Designing a nanobody against a bacterial four helix bundle protein

The target is a four helix bundle protein from bacteria: MRKDKLSEQSMNFSIAIIGLVKELKTKKESIICSQIGRSGTSIGANIREAQYAHGKADFIAKLQIALKESNETGYWLELLCKTKYINETQYKELDAMCTSLRVMLISSVNTAKEKQGGAEK

The starting nanobody, numbered sequentially along its chain, is: EVQLLESGGGEVQPGGSLRLSCAASGSTSGIILMSWYRQAPGKQREWVSTIVPNGVFRYAESVKGRFTISRDNAKNTLYLQMSSLRAEDTAVYYCARLYIGRSDPGTLRRYWGQGTLVTVKP

The two are predicted to dock like this:
């Protein structure tokens, strides 16, 4: 299969975040909703931008932005759980998806840095 | 159409072990995550563990250190290895899969198995 697992899973996560945003709006939560909507969907957006990067440094920079957004999203998920806008089951499932992206992003950045070092001539 | 079938339940003494399996048939496209839940008689269904496609996993505190979730992608099968079983682990165990909704983008759909009974003797 020629599909990029990172791109596919980040799109799936973005879809899950949109569903969460819709749910939060019905609960009249608008502060965290706005923040997680931006950060959660930005992960996939920056991964997509990395696919069109000009050079390896730009590619790494885009993935590092996605990584930062994944950390921020994890914080918003924890806050939603601790303020009881989502329950522990929903939190644990979304957090597992977010962590999966974080792990894959770290791996992709490390691989890109290794290839950049090896291709410097 | 996704169908899930659990197996491996049975009776066991306290401190014993069991391995549950969940075989899936139908489409594997769009899987978000796979989970185990359990339901004791007269109680609400409770989450036990979750695994995502790249192997990240989470456990309920009540089972952490005793249960291990895993999968075999080639066999399209999810596992739950249970050890150090206690009377309070007696329940019907269900596997579940979460998918992207096909007919309503931006939604998620959860499919359930029929369950397998685990009884830990008092």
């Amino acid at each position: 299969m020629r599909k990029d697992k990172l791109s596919e899973q980040s799109m799936n996560f973005s879809i899950a975040i949109i569903g969460l945003v819709k749910e939060l709006k019905t609960k009249k939560e608008s502060i965290i909703c706005s923040q997680i909507g931006r950060s959660g969907t930005s992960i996939g957006a920056n991964i997509r931008e990395a696919q069109y990067a000009h050079g390896k440094a730009d590619f790494i920079a885009k993935l590092q932005i996605a990584l930062k957004e994944s950390n921020e999203t994890g914080y918003w998920l924890e806050l939603l759980c601790k303020t009881k806008y989502i329950n522990e089951t929903q939190y644990k499932e979304l957090d597992a998806m977010c962590t999966s992206l974080r792990v894959m992003l770290i791996s992709s950045v490390n691989t890109a840095k290794e290839k950049q070092g090896g291709a410097e001539k | 159409e996704v169908q899930l079938l659990e197996s491996g339940g049975g009776e066991v003494q306290p401190g014993g072990s069991l391995r549950l399996s969940c075989a899936a048939s139908g489409s594997t496209s769009g899987i978000i995550l796979m989970s185990w839940y359990r339901q004791a008689p007269g109680k609400q269904r409770e989450w036990v563990s979750t695994i995502v496609p790249n192997g990240v996993f989470r456990y309920a505190e009540s089972v952490k250190g005793r249960f291990t979730i895993s999968r075999d992608n080639a066999k399209n099968t999810l596992y739950l290895q249970m050890s150090s079983l206690r009377a309070e682990d007696t329940a019907v165990y269900y596997c579940a899969r979460l998918y992207i909704g096909r007919s309503d983008p931006g939604t998620l759909r959860r499919y359930w198995g029929q369950g397998t009974l685990v009884t830990v003797k008092p």

All structures and binding effects here, however plausible, are computed rather than measured.

Is I100K predicted to be beneficial, detrimental or neutral? Beneficial, and it becomes the current lead. In the binder's CDR3 loop, Ile100 rests against the target's Asn12 and Ile15, whereas lysine only grazes Asn12. Reduced contact does not explain a gain, though a flexible, polar side chain may suit the surroundings of Asn12 better.

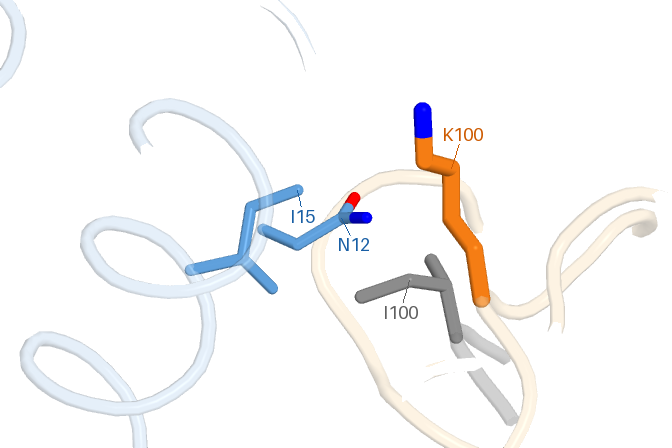
I100K beside target Asn12 and Ile15, with the old side chain gray, the new one orange and target residues blue. The close-ups each come from a single predicted structure, whose polar contacts are dashed; a bond that most other predictions lack is treated as absent in the text.

Is T107R likely to hurt the interaction with the target? No, predicted binding stays about the same, and the current lead keeps Thr107. Neither side chain makes a lasting target contact from this CDR3 position, so the added charge presumably finds no partner.

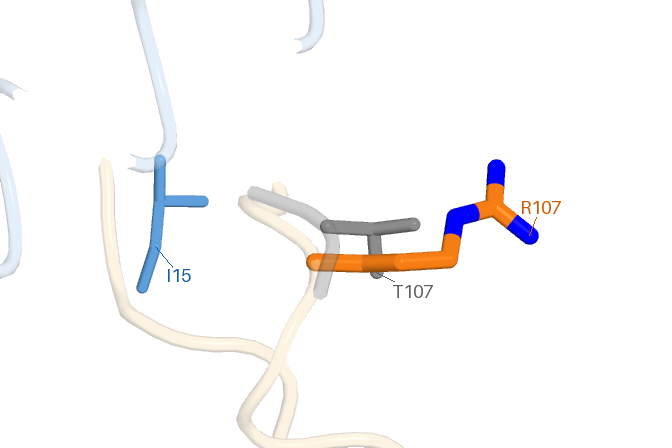
T107R, shown with target Ile15.

Should the P53N variant bind more tightly or more loosely than the current lead? More loosely, by prediction, so Pro53 stays. Both residues merely brush the target's Gln9 from CDR2, but their neighbors change. Binder Val52 gains contact with target Ser100, while binder Thr50 loses target Glu93 and binder Val56 loses target Ala96 and Thr99. In this setting, the rigid proline may help hold the loop in place.

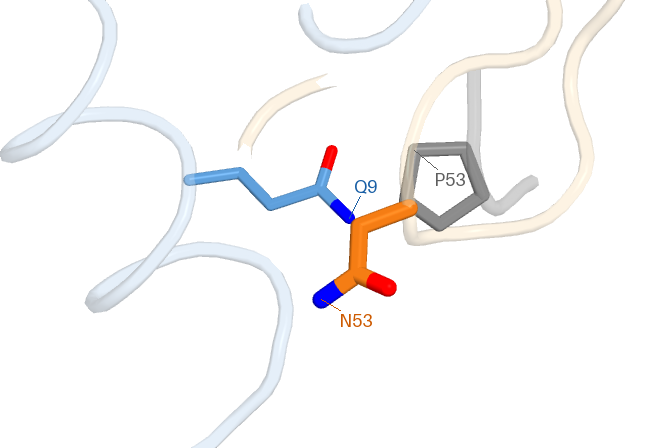
P53N beside target Gln9.

Does S35D/V52L/R58G make a better or a worse binder? A far worse one in the prediction, and it is set aside. In the current lead, Ser35 of CDR1 hydrogen-bonds to target Glu93, and Val52 of CDR2 sits against target Ala96 and Met97. Binder Arg58 forms a salt bridge with target Asp95, lies along Ala96 and Thr99, and hydrogen-bonds to the latter. The variant cannot be placed reliably. Aspartate could repel Glu93, leucine could crowd the helix, and glycine removes the arginine side chain, but their effects cannot be separated.

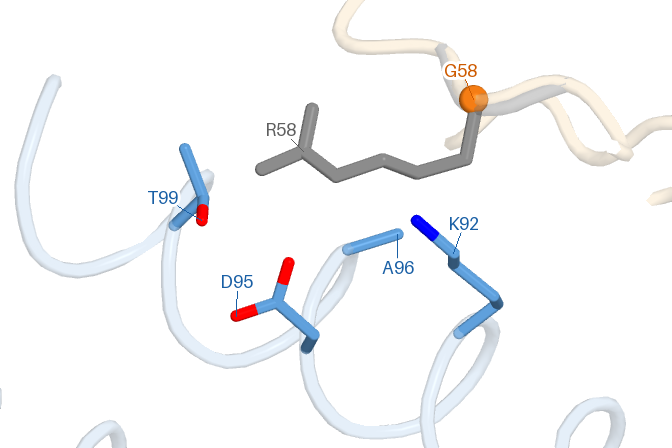
R58G laid onto the earlier design's pose, with target Lys92, Asp95, Ala96 and Thr99.

Would L33N/T50H bind any differently from the current lead? Yes, it is predicted to bind far more weakly, and neither edit is kept. Binder Leu33 in CDR1 touches target Glu93 and Met97, and binder Thr50 in CDR2 also meets Glu93. No dependable bound structure emerges for the variant. Lost hydrophobic contact at 33 or a bulky ring at 50 could be responsible.

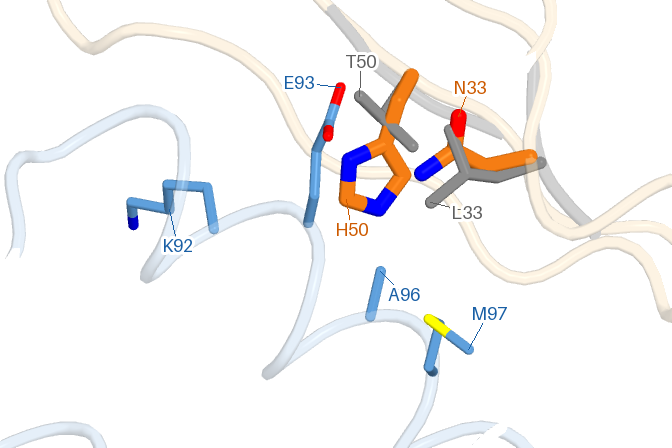
T50H and L33N laid onto the earlier design's pose, with target Lys92, Glu93, Ala96 and Met97.

Which label fits L33H: beneficial, detrimental or neutral? Detrimental, as modelled, so Leu33 remains. Histidine reaches the same target residues, Glu93 and Met97, so the contacts alone do not explain the loss. A polar ring is probably a poorer match for methionine than leucine is.

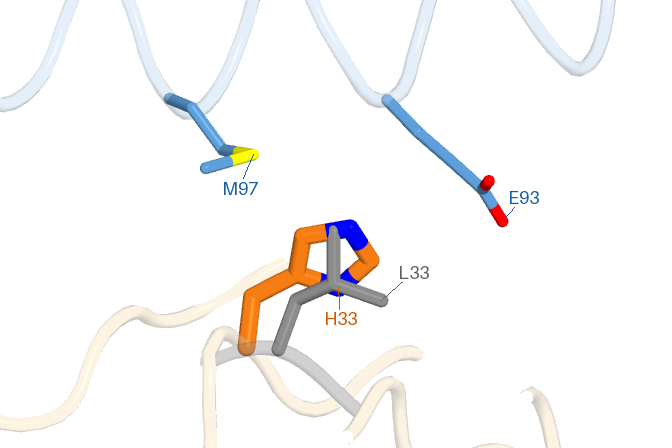
L33H beside target Glu93 and Met97.

Is I32V likely to harm the interaction? No, it is expected to help, and it joins I100K in the current lead. Valine preserves this CDR1 position's contacts with target Asn12 and Met97. Elsewhere, binder Lys64 comes near target Lys92, a pairing of like charges that would ordinarily be unfavorable. The contacts leave the gain unexplained.

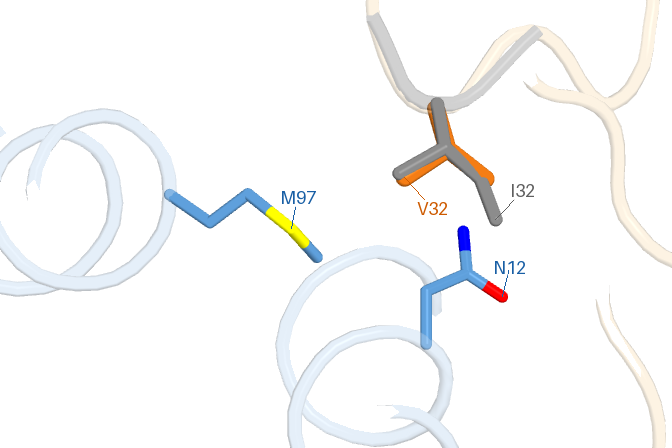
I32V beside target Asn12 and Met97.

Does the R110K variant hold the target more tightly or more loosely? Neither; it is predicted to bind about as well, and Arg110 is retained. Both side chains form a salt bridge from CDR3 to target Glu93, suggesting that either positive group can do the job.

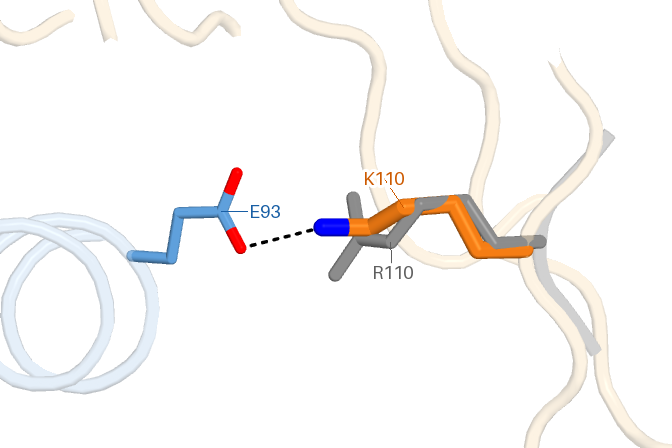
R110K beside target Glu93.

Would V32W/V56L/R110N turn the current lead into a better or a worse binder? A much worse one, as computed, so the edits are dropped. Before the change, binder Val32 contacts target Asn12 and Met97, Val56 in CDR2 covers target Ala96, Thr99 and Ser100, and Arg110 pairs with target Glu93. Afterward, the binder's placement is uncertain. Two side chains grow and a third loses its charge, so crowding and loss of the salt bridge are both plausible causes.

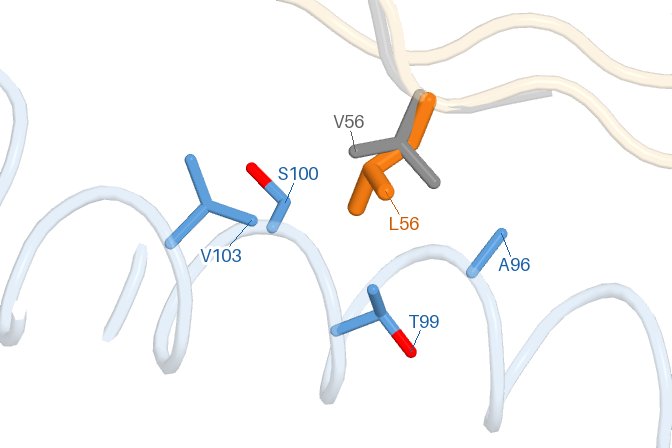
V56L laid onto the earlier design's pose, with target Ala96, Thr99, Ser100 and Val103.

Would V52W change how the binder holds the target? Yes, predicted binding is far weaker, and Val52 stays. Valine fits against target Ala96 and Met97, while the tryptophan variant has no convincing bound arrangement. Because this edit comes alone, it suggests that a large ring has too little room between CDR2 and the target helix.

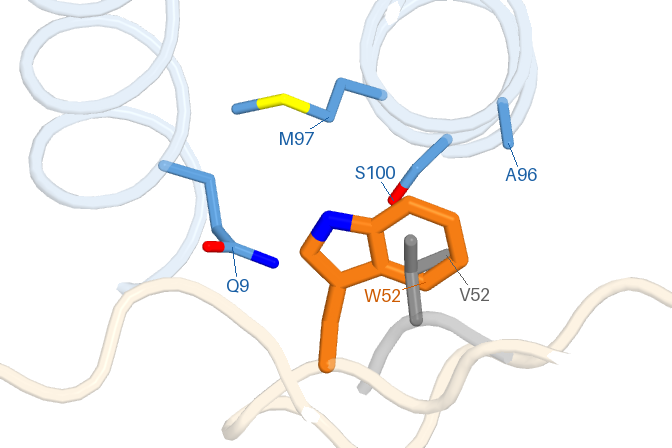
V52W with target Gln9, Ala96, Met97 and Ser100.

Is V52S/F57T best called beneficial, detrimental or neutral? Beneficial in the prediction, and both edits enter the current lead. Ser52 trades valine's contacts with target Ala96 and Met97 for a hydrogen bond to target Ser100, a natural partner for a small hydroxyl side chain. At binder position 57, also in CDR2, neither phenylalanine nor threonine engages the target consistently. The new bond may help, but this trial cannot exclude an indirect benefit from Thr57.

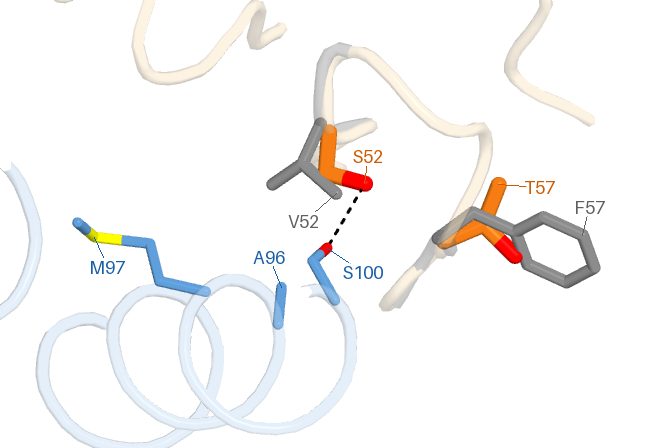
V52S and F57T with target Ala96, Met97 and Ser100.

Is T28G/S35K likely to hurt the interaction? Yes, it is predicted to hurt it greatly, and the current lead stands. Within CDR1, Thr28 has no stable target partner, while Ser35 hydrogen-bonds to target Glu93. The variant yields no trustworthy complex. Although lysine complements glutamate in charge, it may be too long for this spot, and glycine at 28 could also loosen the loop.

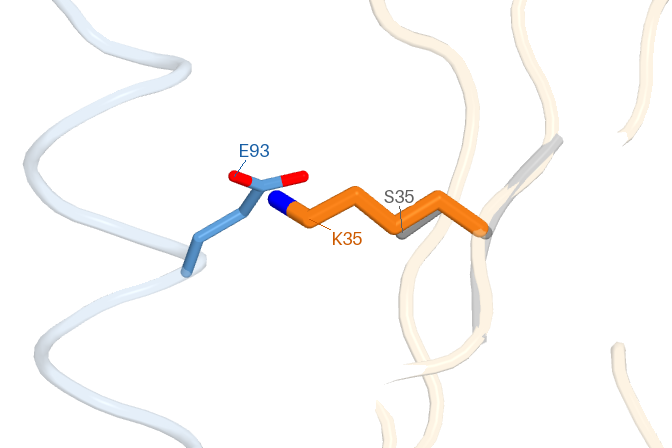
S35K laid onto the earlier design's pose, with target Glu93.

Should V32L/S52V/P53N bind more tightly or more loosely than the current lead? More tightly, by prediction, and all three edits carry forward. Leu32 keeps the contacts with target Asn12 and Met97. Val52 gives up serine's hydrogen bond and nestles against target Ala96 and Ser100, while Asn53 hydrogen-bonds to target Gln9, which proline only skimmed.

The binder also shifts. Its Thr50 now meets target Ala96 and its Asn54 meets target Gln9 and Met104. In exchange, its Ser35 and Tyr37 lose their hydrogen bonds to target Glu93, and its Trp47 leaves target Thr89. No single edit can take the credit. P53N alone is unfavorable in an earlier trial that also has Val52, so its effect may depend on the residues at 32 and 57.

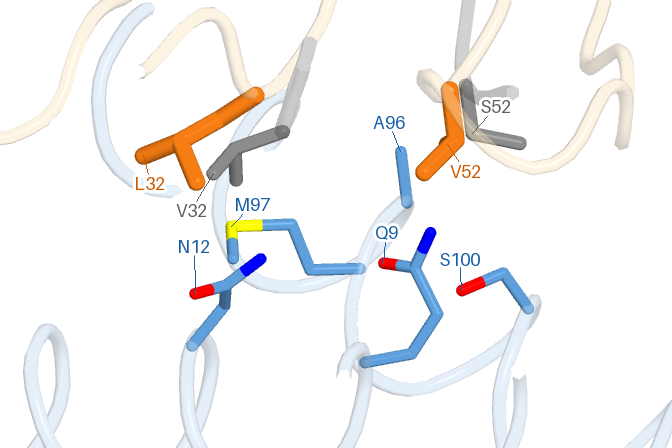
S52V and V32L with target Gln9, Asn12, Ala96, Met97 and Ser100.

Does N53W/P105L give a better or a worse binder? A far worse one, as modelled, and it is not kept. Trp53 leans on target Lys5 instead of bonding to Gln9, and Leu105 in CDR3 loses proline's faint contact with target Ile15. The binder moves again, restoring the contacts of its Ser35, Tyr37 and Trp47 but separating its Thr50, Asn54 and Leu98 from target Ala96, Gln9 and Glu93, respectively. Losing the hold on Gln9 may matter, as may losing proline's stiffness.

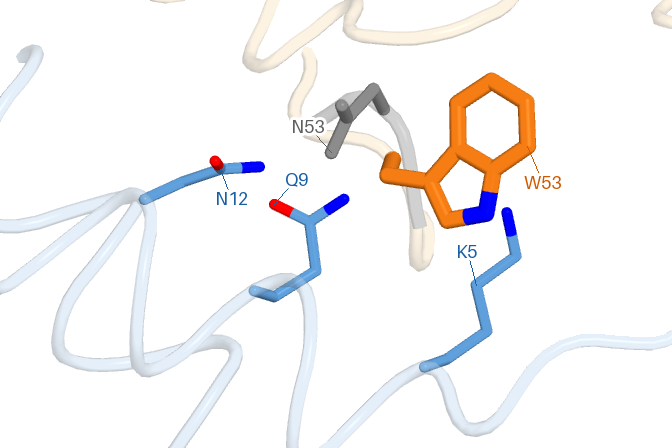
N53W with target Lys5, Gln9 and Asn12.

Would L32Y bind any differently from the current lead? Yes, it is expected to bind much more weakly, so Leu32 stays. Tyrosine still touches target Asn12 and adds a hydrogen bond to it, but loses Met97. Binder Lys100 also loses the hydrogen bond it makes to Asn12 in the current lead. The edit seems to exchange one polar bond for another while sacrificing a hydrophobic contact.

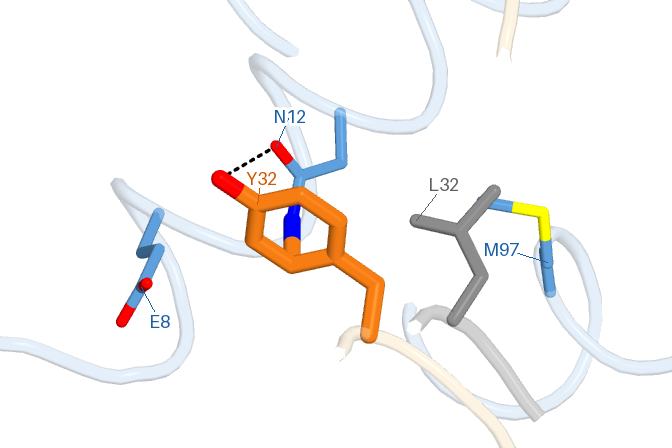
L32Y with target Glu8, Asn12 and Met97.

Is N54Q beneficial, detrimental or neutral? Strongly detrimental in the prediction, and Asn54 is retained. Glutamine keeps this CDR2 position against target Met104 but loses Gln9. Binder Thr50, Val52 and Arg58 also lose their packing against target Ala96, Ser100 and Thr99, respectively, although binder Ser35, Tyr37 and Trp47 regain their earlier contacts. One extra methylene group appears enough to disturb how CDR2 sits.

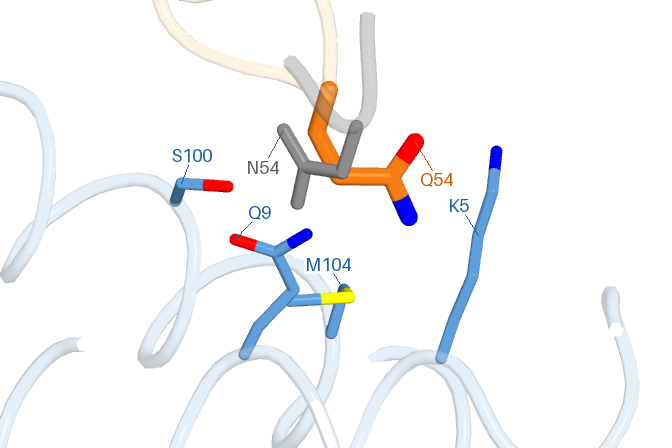
N54Q with target Lys5, Gln9, Ser100 and Met104.

The best design overall carries I32L/P53N/F57T/I100K and is predicted to bind far better than the start, with a confidently modelled interface: EVQLLESGGGEVQPGGSLRLSCAASGSTSGILLMSWYRQAPGKQREWVSTIVNNGVTRYAESVKGRFTISRDNAKNTLYLQMSSLRAEDTAVYYCARLYKGRSDPGTLRRYWGQGTLVTVKP

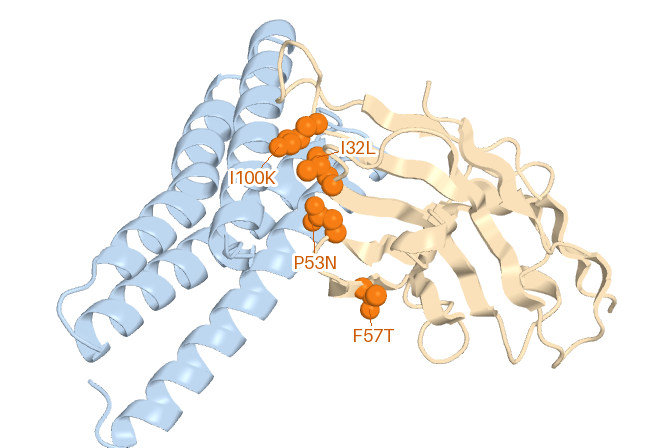
The whole final complex, with the target pale blue, the binder pale orange and side chains that differ from the start as orange spheres.

Against this helical surface, the predictions favor modest aliphatic side chains flanked by polar partners. In CDR1, leucines at 32 and 33 cover target Met97. In CDR2, position 52 does best small, as valine or serine, near target Ala96 and Ser100. In the best combination, binder Asn53 bonds to target Gln9, Asn54 fits against target Gln9 and Met104, and binder Thr50, Val56 and Arg58 line the helix. In CDR3, the favored design has Lys100 bonding to target Asn12, Asp104 pairing with target Lys22, Leu108 against target Ala16, and a positive residue at 110 facing target Glu93.

The predictions disfavor the aromatic rings tried at binder positions 32, 33 and 52, and a longer amide at 54. Charge at 35, tryptophan at 53, and loss of the positive side chain at 58 or 110 also warrant caution, though these appear only alongside other edits. An added hydrogen bond is best judged together with the contacts it displaces.